The antibody covers a surface of an Arm DNA-binding domain-containing protein from Bacteroidales where helices, loops and the edge of a strand meet. Every structure and binding outcome here comes from computation, and none from experiment.

Target sequence: MATLKLTIFKAKVLKNGRHKIRVAVCHKRETSYIVTNFIIDSESQFKNGQVVKRPDASIMNTKLRNLLNEYQEALDSIKNPSLYDCSQLKNLIVHRCQSNTCPSFKEVSTTYVHIHQC

Starting antibody Fv: VH: QVQLVQSGAEVKKPGSSVKVSCKASGGIFSNYGFSWVRQAPGQGLEWMGGIKPLLGFINYAQKFQGRVTITADESTSTAYMELSSLRSEDTAVYYCARSELGRSGGGLTYWGRGTLVTVSS VL: DIQMTQSPSTLSASVGDRVTITCRASEGIENWLAWYQQKPGKAPKLLIYKASNLQSGVPSRFSGSRSGTEFTLTISSLQPDDFATYYCQQYYNSPFTFGGGTKVEIK

Backbone model:
């Protein structure tokens, strides 16, 4: 069963020491990641899947939970997730959130990582 | 009470740009998708593009790719659409509209009043 | 792009009539279709989403159905408030295209 959770990369930081929050897609004992636009100031502001130690933590956690629910809905809509490896499943989840299509296996394999960030 | 308040009518010359704003109230801004739809006089509805601020996704209709820029400012709860290199056929009412996210969401549930943009020499 | 062919373009009807408007998608869109009503000088109003779900506040005389790539909006008993232009829209894949519209006029 594929699972989704929020995480950070402790070793991968932006120039000013800040971290982007990511969604870990765990499937078939492998992990793929969806980068989010949510940024924290240091790794100490992220504990147990939640933002901590900042004034806007409650608001950020509400938004992150809503984001995770959107990706969870997309995952739940995929009829046979076992047909895909972890990277393919992650790409299908992202694509499903960008549109309401269920792209073919060929499309998922060749068009992954077309995530348009503002 | 959901409201989408759009900026006022504009008269523009060919070759210029226009930026229309859409201030949203009701709910948390990032929980929604925002679309821009235009309607030329006496014509039907034409989807131009949309933004899902929570996820950071922006989509444009190919017809407008390269001329349209859709942005959002969460701190002011405002979505924007900028159309450049204006031509007379861009004369239309420009609507912003809001949708719910996810599979249970659907359709453009709330609409602004529209912004008339007139392009004439 | 997915083309939405809407018919008829104009429809004359009397109060009390059963009105049927159709919209055909150029490819499969599952149930990702919405219907809108628009009156002159006003923004469109959502009537039906996901092909058959009635939007809150919309009278029950409106209904939507799907058969393959063909979608139908039905008004079971036309009321004076229903004289308007109706549009379908697919939101299966970008660009989320509209049909050409159906104007419902007084006979």
């Amino acid at each position: 069963m594929a699972t989704l959770k929020l995480t950070i990369f402790k070793a991968k930081v932006l120039k000013n020491g800040r971290h982007k929050i990511r969604v870990a897609v765990c499937h078939k004992r492998e992990t793929s990641y969806i980068v989010t636009n949510f940024i924290i100031d240091s790794e100490s502001q992220f504990k147990n899947g939640q933002v901590v130690k900042r004034p806007d933590a409650s608001i950020m956690n509400t938004k992150l939970r809503n984001l995770l629910n959107e990706y969870q809905e997309a995952l739940d809509s995929i009829k046979n997730p076992s047909l895909y490896d972890c990277s393919q499943l992650k790409n299908l989840i992202v694509h499903r959130c960008q549109s309401n299509t269920c792209p073919s296996f060929k499309e998922v394999s060749t068009t992954y990582v077309h995530i348009h960030q503002c | 009470q959901v409201q989408l308040v759009q900026s006022g009518a504009e008269v523009k010359k060919p070759g210029s740009s226009v930026k229309v704003s859409c201030k949203a109230s009701g709910g948390i801004f990032s929980n929604y998708g925002f679309s821009w739809v235009r309607q030329a006089p006496g014509q039907g509805l034409e989807w131009m593009g949309g933004i899902k601020p929570l996820l950071g996704f922006i989509n444009y209709a190919q017809k407008f790719q390269g001329r349209v820029t859709i942005t959002a400012d969460e701190s002011t709860s405002t979505a924007y659409m900028e159309l450049s290199s204006l031509r007379s056929e861009d004369t239309a009412v420009y609507y912003c509209a809001r949708s719910e996210l996810g599979r249970s969401g659907g359709g453009l549930t709330y609409w602004g009043r529209g912004t008339l943009v007139t392009v004439s020499s | 792009d997915i083309q939405m062919t809407q018919s008829p373009s104009t429809l004359s009807a009397s109060v009390g009539d059963r009105v049927t408007i159709t919209c055909r998608a150029s490819e499969g869109i599952e149930n990702w279709l919405a219907w809108y009503q628009q009156k002159p000088g006003k923004a469109p109003k959502l009537l039906i989403y996901k092909a058959s779900n009635l939007q809150s506040g919309v009278p029950s005389r409106f209904s939507g159905s799907r058969s393959g790539t063909e979608f139908t909006l039905t008004i079971s008993s036309l009321q004076p408030d229903d004289f308007a232009t109706y549009y379908c829209q697919q939101y299966y894949n970008s660009p989320f295209t509209f049909g050409g519209g159906t104007k419902v006029e007084i006979k």

HC and LC mark the antibody's heavy and light chains, and unprefixed residues are the target's. Numbering runs sequentially along each chain. Each trial mutates the current lead and is judged against it.

The first trial combines HC Leu54Val and HC Leu55Phe in CDR-H2. HC Leu54 rests against Phe38, Lys63, Asn66 and Leu67, and HC Leu55 against Leu67, Glu70, Tyr71 and Cys97. Predicted affinity falls. The phenylalanine keeps its predecessor's partners, but the shorter valine loses Lys63 and Asn66, a plausible cost.

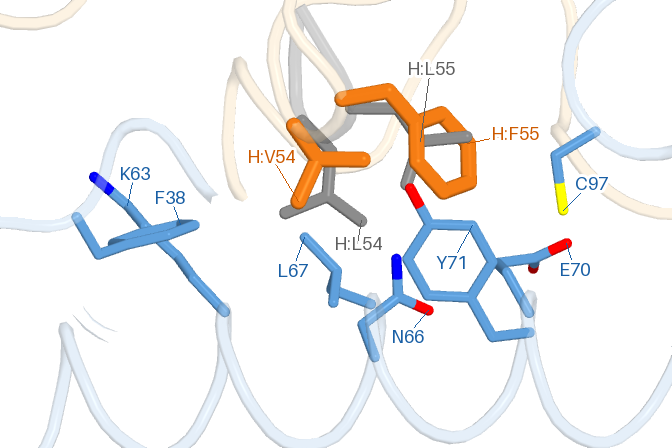
HC Leu54Val and HC Leu55Phe near Phe38, Leu67 and Tyr71, with old side chains gray, new ones orange and target residues blue. Each close-up shows one of several predicted models, with close polar atoms joined by dashes; only those that persist from model to model count as bonds in the text.

Next come HC Leu55Gln, HC Gly56Ala and LC Tyr92Trp, altering the leucine beside Tyr71, a glycine grazing Asn37 and a tyrosine lying against Thr101. The calculation strongly disfavors the set and finds no reliable binding arrangement. A polar amide may suit the leucine's largely nonpolar site poorly, but no mutation is isolated.

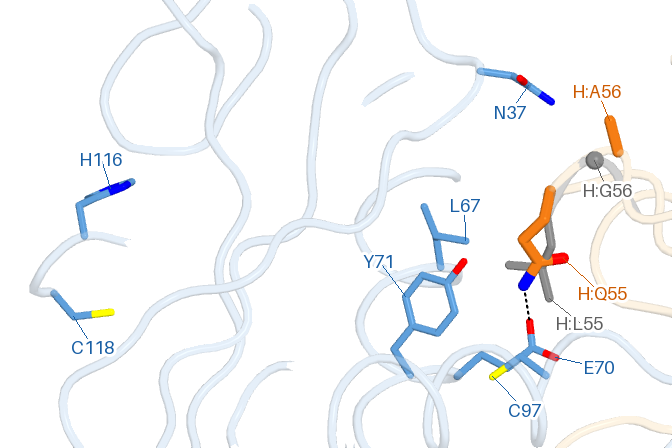
HC Leu55Gln and HC Gly56Ala with Asn37, Leu67, Tyr71 and Cys97.

HC Phe57His and LC Tyr91Gln replace a ring that covers Val94, Cys97 and Gln98 and another that just reaches Asn100. The predicted effect is negative. The histidine hydrogen-bonds to Tyr71 and the glutamine's backbone to Asn100, but the Val94 contact disappears, as does HC Arg103's backbone bond to Glu73. The new bonds may not repay these losses.

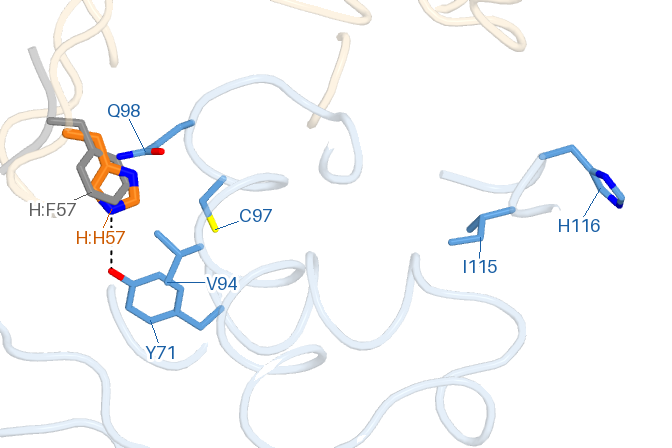
HC Phe57His with Tyr71, Val94, Cys97 and Gln98.

HC Leu55Phe is now tried alone, amid Leu67, Glu70, Tyr71 and Cys97. Predicted affinity rises, and this becomes the current lead. The ring keeps the same neighbors and probably fills the space between them better, although HC Arg103 loses its bond to Glu73. This points to HC Val54 as the first trial's liability.

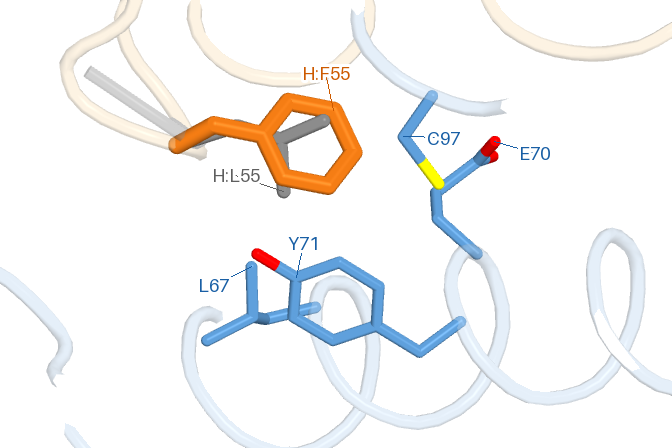
HC Leu55Phe with Leu67, Glu70, Tyr71 and Cys97.

HC Phe55Ile puts a branched aliphatic chain into that same site. Predicted affinity falls sharply, and the model cannot place the antibody with confidence. Since leucine is accommodated, branching close to the backbone may be the difficulty.

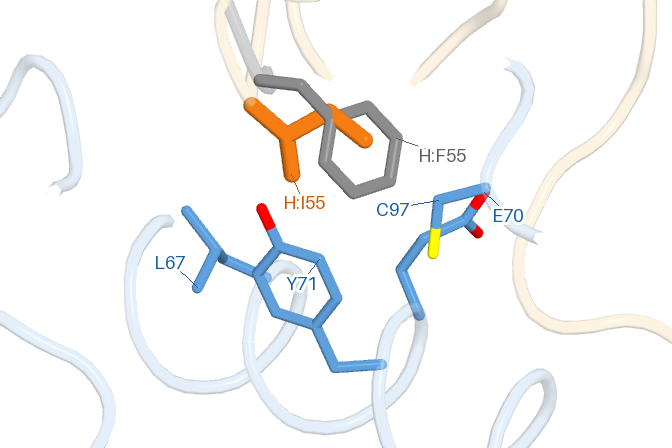
HC Phe55Ile with Leu67, Glu70, Tyr71 and Cys97.

In CDR-L3, LC Ser94Leu enlarges a residue that only brushes Ser99. The calculation favors it, and it joins the current lead. The leucine settles against Gln98 while LC Phe96 gains contact with Ser99, so the benefit probably comes from burying more surface.

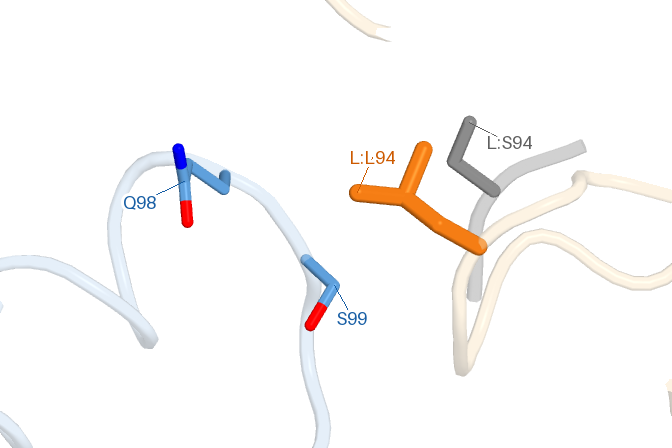
LC Ser94Leu with Gln98 and Ser99.

HC Phe55Val shrinks the side chain spanning Leu67, Glu70, Tyr71 and Cys97. The predicted effect is strongly negative. Valine reaches only Leu67 and Tyr71, and LC Phe96 leaves Ser99. As with isoleucine, hydrophobicity alone appears insufficient without the appropriate shape.

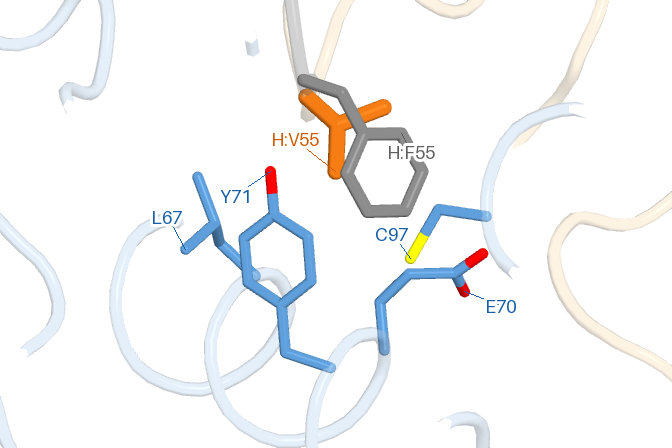
HC Phe55Val with Leu67, Glu70, Tyr71 and Cys97.

The next trial joins HC Ser30Tyr, HC Gly105Ala and LC Phe96Trp. The serine skims Lys63, the glycine has no lasting target contact, and the phenylalanine touches Ser99. Predicted affinity rises, and all three are carried forward. The tyrosine lies against Lys63, while neither other newcomer holds a steady contact. A ring along lysine's hydrocarbon stem is a reasonable explanation, though the credit cannot be divided.

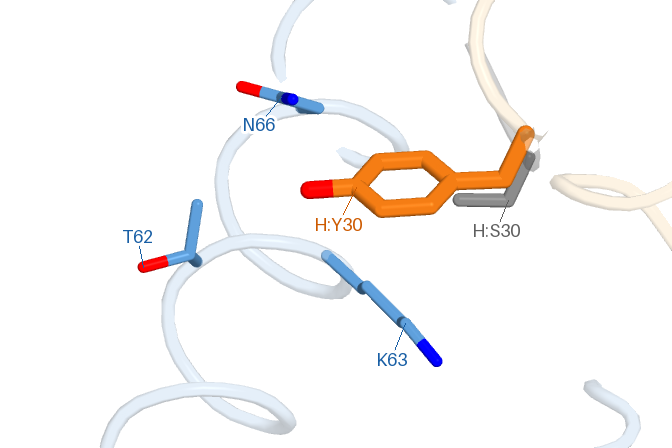
HC Ser30Tyr with Thr62, Lys63 and Asn66.

HC Phe57Leu, LC Glu30Asp and LC Tyr92Ala all shorten side chains. The phenylalanine covers Val94, Cys97 and Gln98, the glutamate grazes Cys102 and Cys118, and the tyrosine by now both rests against and hydrogen-bonds to the Asn100–Cys102 loop. Predicted affinity falls steeply. The leucine retains only Gln98, the aspartate has no steady partner, and the alanine makes only backbone bonds. Losing the packing of both rings probably explains much of this.

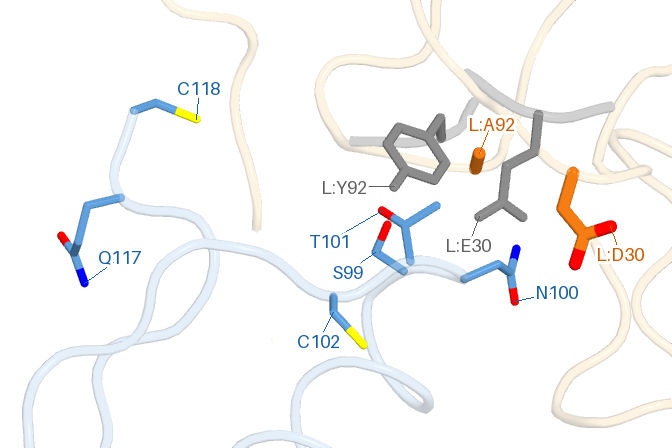
LC Tyr92Ala and LC Glu30Asp with Ser99, Asn100, Thr101 and Cys102.

LC Glu30Asp returns alongside LC Trp32Arg, which replaces a ring leaning on Asn100. Predicted affinity is essentially unchanged, and the current lead stands. The arginine bonds to the Asn100 backbone and touches Thr101, and HC Lys52 and HC Ala105 gain Asn100, but LC Tyr91 and LC Tyr92 lose backbone bonds to this loop. Gains and losses seem to cancel, and the aspartate looks an unlikely cause of the preceding drop.

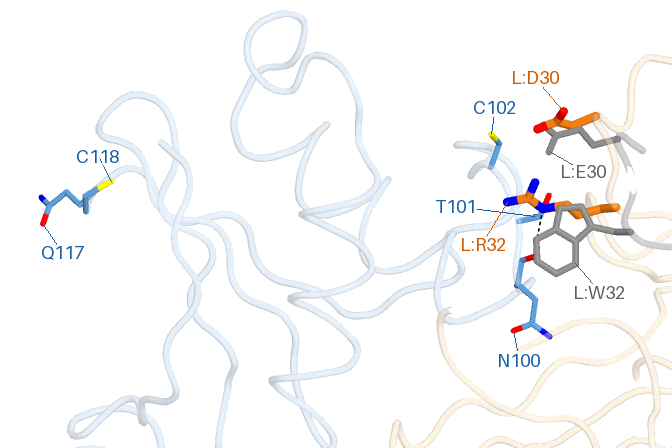
LC Trp32Arg and LC Glu30Asp with Asn100, Thr101 and Cys102.

HC Asn31Pro alters a CDR-H1 residue that bonded to Asn66 at the start but now scarcely meets it. The calculation strongly disfavors the mutation. Proline lightly touches Asn66 and Glu70, so contacts do not explain the result; its rigid backbone may strain the loop.

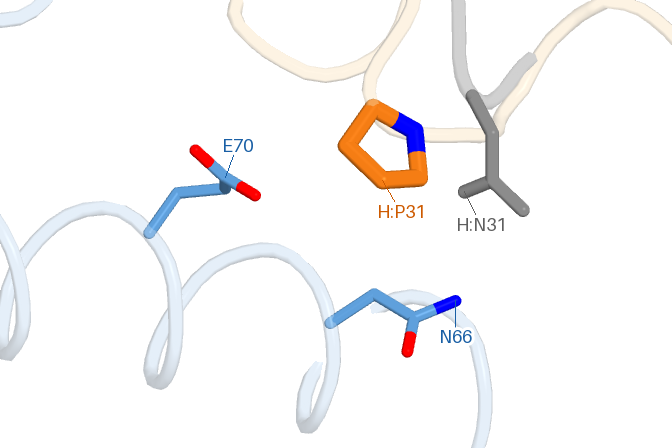
HC Asn31Pro with Asn66 and Glu70.

HC Tyr30Trp, HC Phe55Asp and LC Tyr92Arg replace the rings at Lys63, the Leu67–Tyr71 patch and the Asn100–Cys102 loop, respectively. The predicted effect is large and negative. The antibody shifts, the tryptophan adds Ile59 and the arginine touches Cys102. The aspartate abandons the patch for a backbone bond to Asn37, and HC Phe57 loses Val94 and Cys97. A carboxylate in a greasy site beside Glu70 is the likeliest culprit.

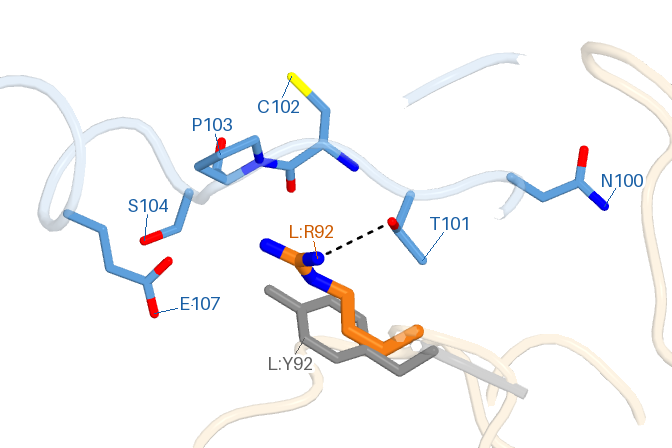
LC Tyr92Arg with Asn100, Thr101, Cys102 and Pro103.

LC Tyr91Trp enlarges a residue whose backbone bonds to Asn100. The predicted effect is neutral, and the mutation is not kept. The bond persists, presumably because it needs no particular ring, and contacts gained by LC Leu94 with Gln98 and LC Trp96 with Ser99 bring no evident benefit.

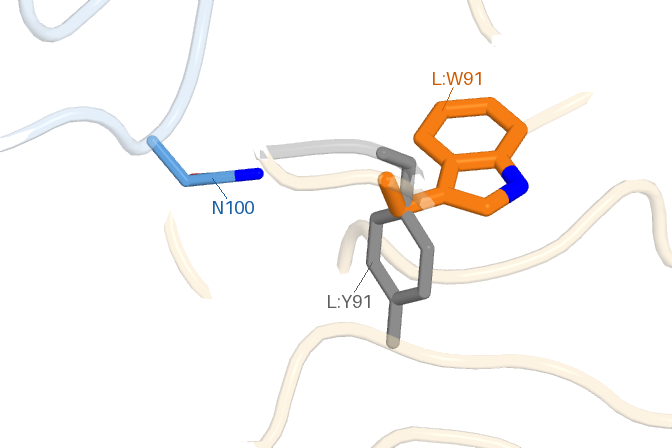
LC Tyr91Trp with Asn100.

HC Tyr30Phe removes a hydroxyl from the ring at Lys63, while LC Tyr92Arg again replaces the ring on the Asn100–Cys102 loop. The calculation favors the pair, which enters the current lead. The antibody repositions: the phenylalanine reaches Phe38 as well as Lys63, and the arginine bonds to His95 and, through its backbone, to Ser99. HC Lys52 and HC Ser99 gain bonds to Asn100, and HC Arg103 meets Phe105, though some older contacts lapse. Either mutation, or the new fit overall, could be responsible.

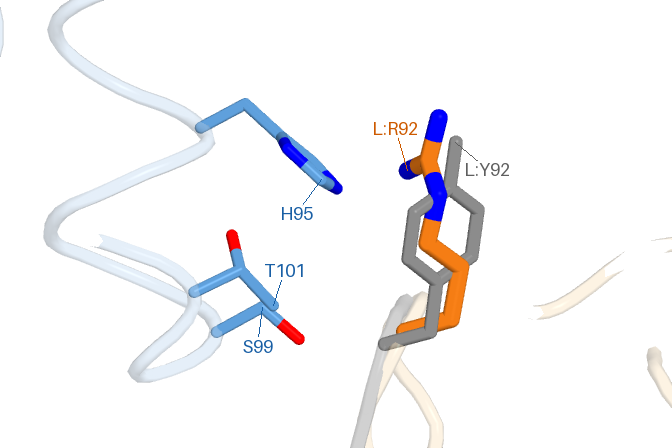
LC Tyr92Arg with His95, Ser99 and Thr101, the old binder superposed on the new pose.

In CDR-H3, HC Arg103Gln shortens a side chain stretched along Glu73, Ser104 and Phe105. Predicted affinity falls. Glutamine keeps only Glu73, and the HC Gly102 bond to Glu70, the HC Ser99 bond to Asn100 and the LC Lys50 salt bridge to Glu107 all vanish. Arginine's reach, and perhaps its charge near acidic residues, seems to steady this region.

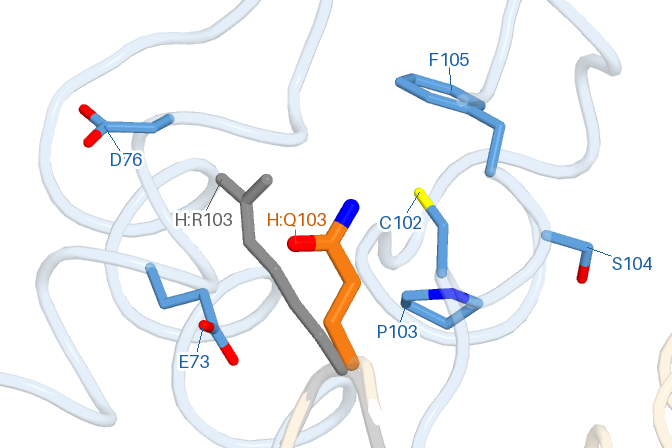
HC Arg103Gln with Glu73, Asp76, Ser104 and Phe105.

HC Leu54Phe enlarges the residue against Asn66 and Leu67. The calculation disfavors it by a wide margin. The ring adds Glu70, but the HC Arg103 contact with Phe105 and the Glu107 salt bridge are lost. Its bulk may disturb the seating of the whole antibody.

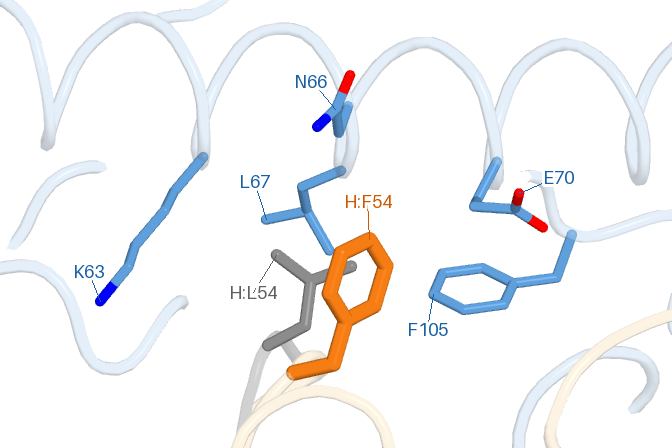
HC Leu54Phe with Asn66, Leu67, Glu70 and Phe105.

The best design carries HC Ser30Phe, HC Leu55Phe, HC Gly105Ala, LC Tyr92Arg, LC Ser94Leu and LC Phe96Trp. Its interface is confidently modelled, and its predicted affinity is far above that of the starting antibody.

Final design: VH: QVQLVQSGAEVKKPGSSVKVSCKASGGIFFNYGFSWVRQAPGQGLEWMGGIKPLFGFINYAQKFQGRVTITADESTSTAYMELSSLRSEDTAVYYCARSELGRSAGGLTYWGRGTLVTVSS VL: DIQMTQSPSTLSASVGDRVTITCRASEGIENWLAWYQQKPGKAPKLLIYKASNLQSGVPSRFSGSRSGTEFTLTISSLQPDDFATYYCQQYRNLPWTFGGGTKVEIK

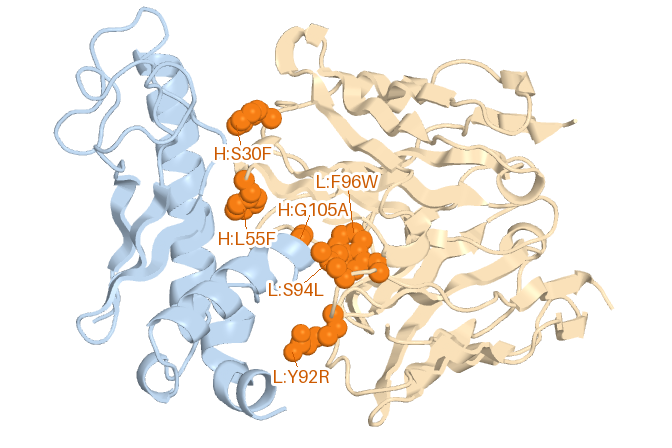
The final complex, with the target pale blue, the binder pale orange and side chains that differ from the start as orange spheres.

The predictions favor a closely fitted nonpolar center: phenylalanine at HC 55 against Leu67, Tyr71 and Cys97, phenylalanine at HC 57 over Val94 and Gln98, and leucine at HC 54, where both smaller and larger replacements appear costly. Around it, they favor arginine at HC 103 and leucine at LC 94, although the latter's Gln98 contact does not persist. A ring at HC 30 beside Lys63 and arginine at LC 92 near His95 are supported only in combinations. Hydrogen bonds to Ser99 and Asn100, and salt bridges from HC Glu74 to Lys63 and LC Lys50 to Glu107, complete the modelled interface. The calculations argue against proline at HC 31, β-branched residues at HC 55 and, less directly, polar or acidic residues at that same position.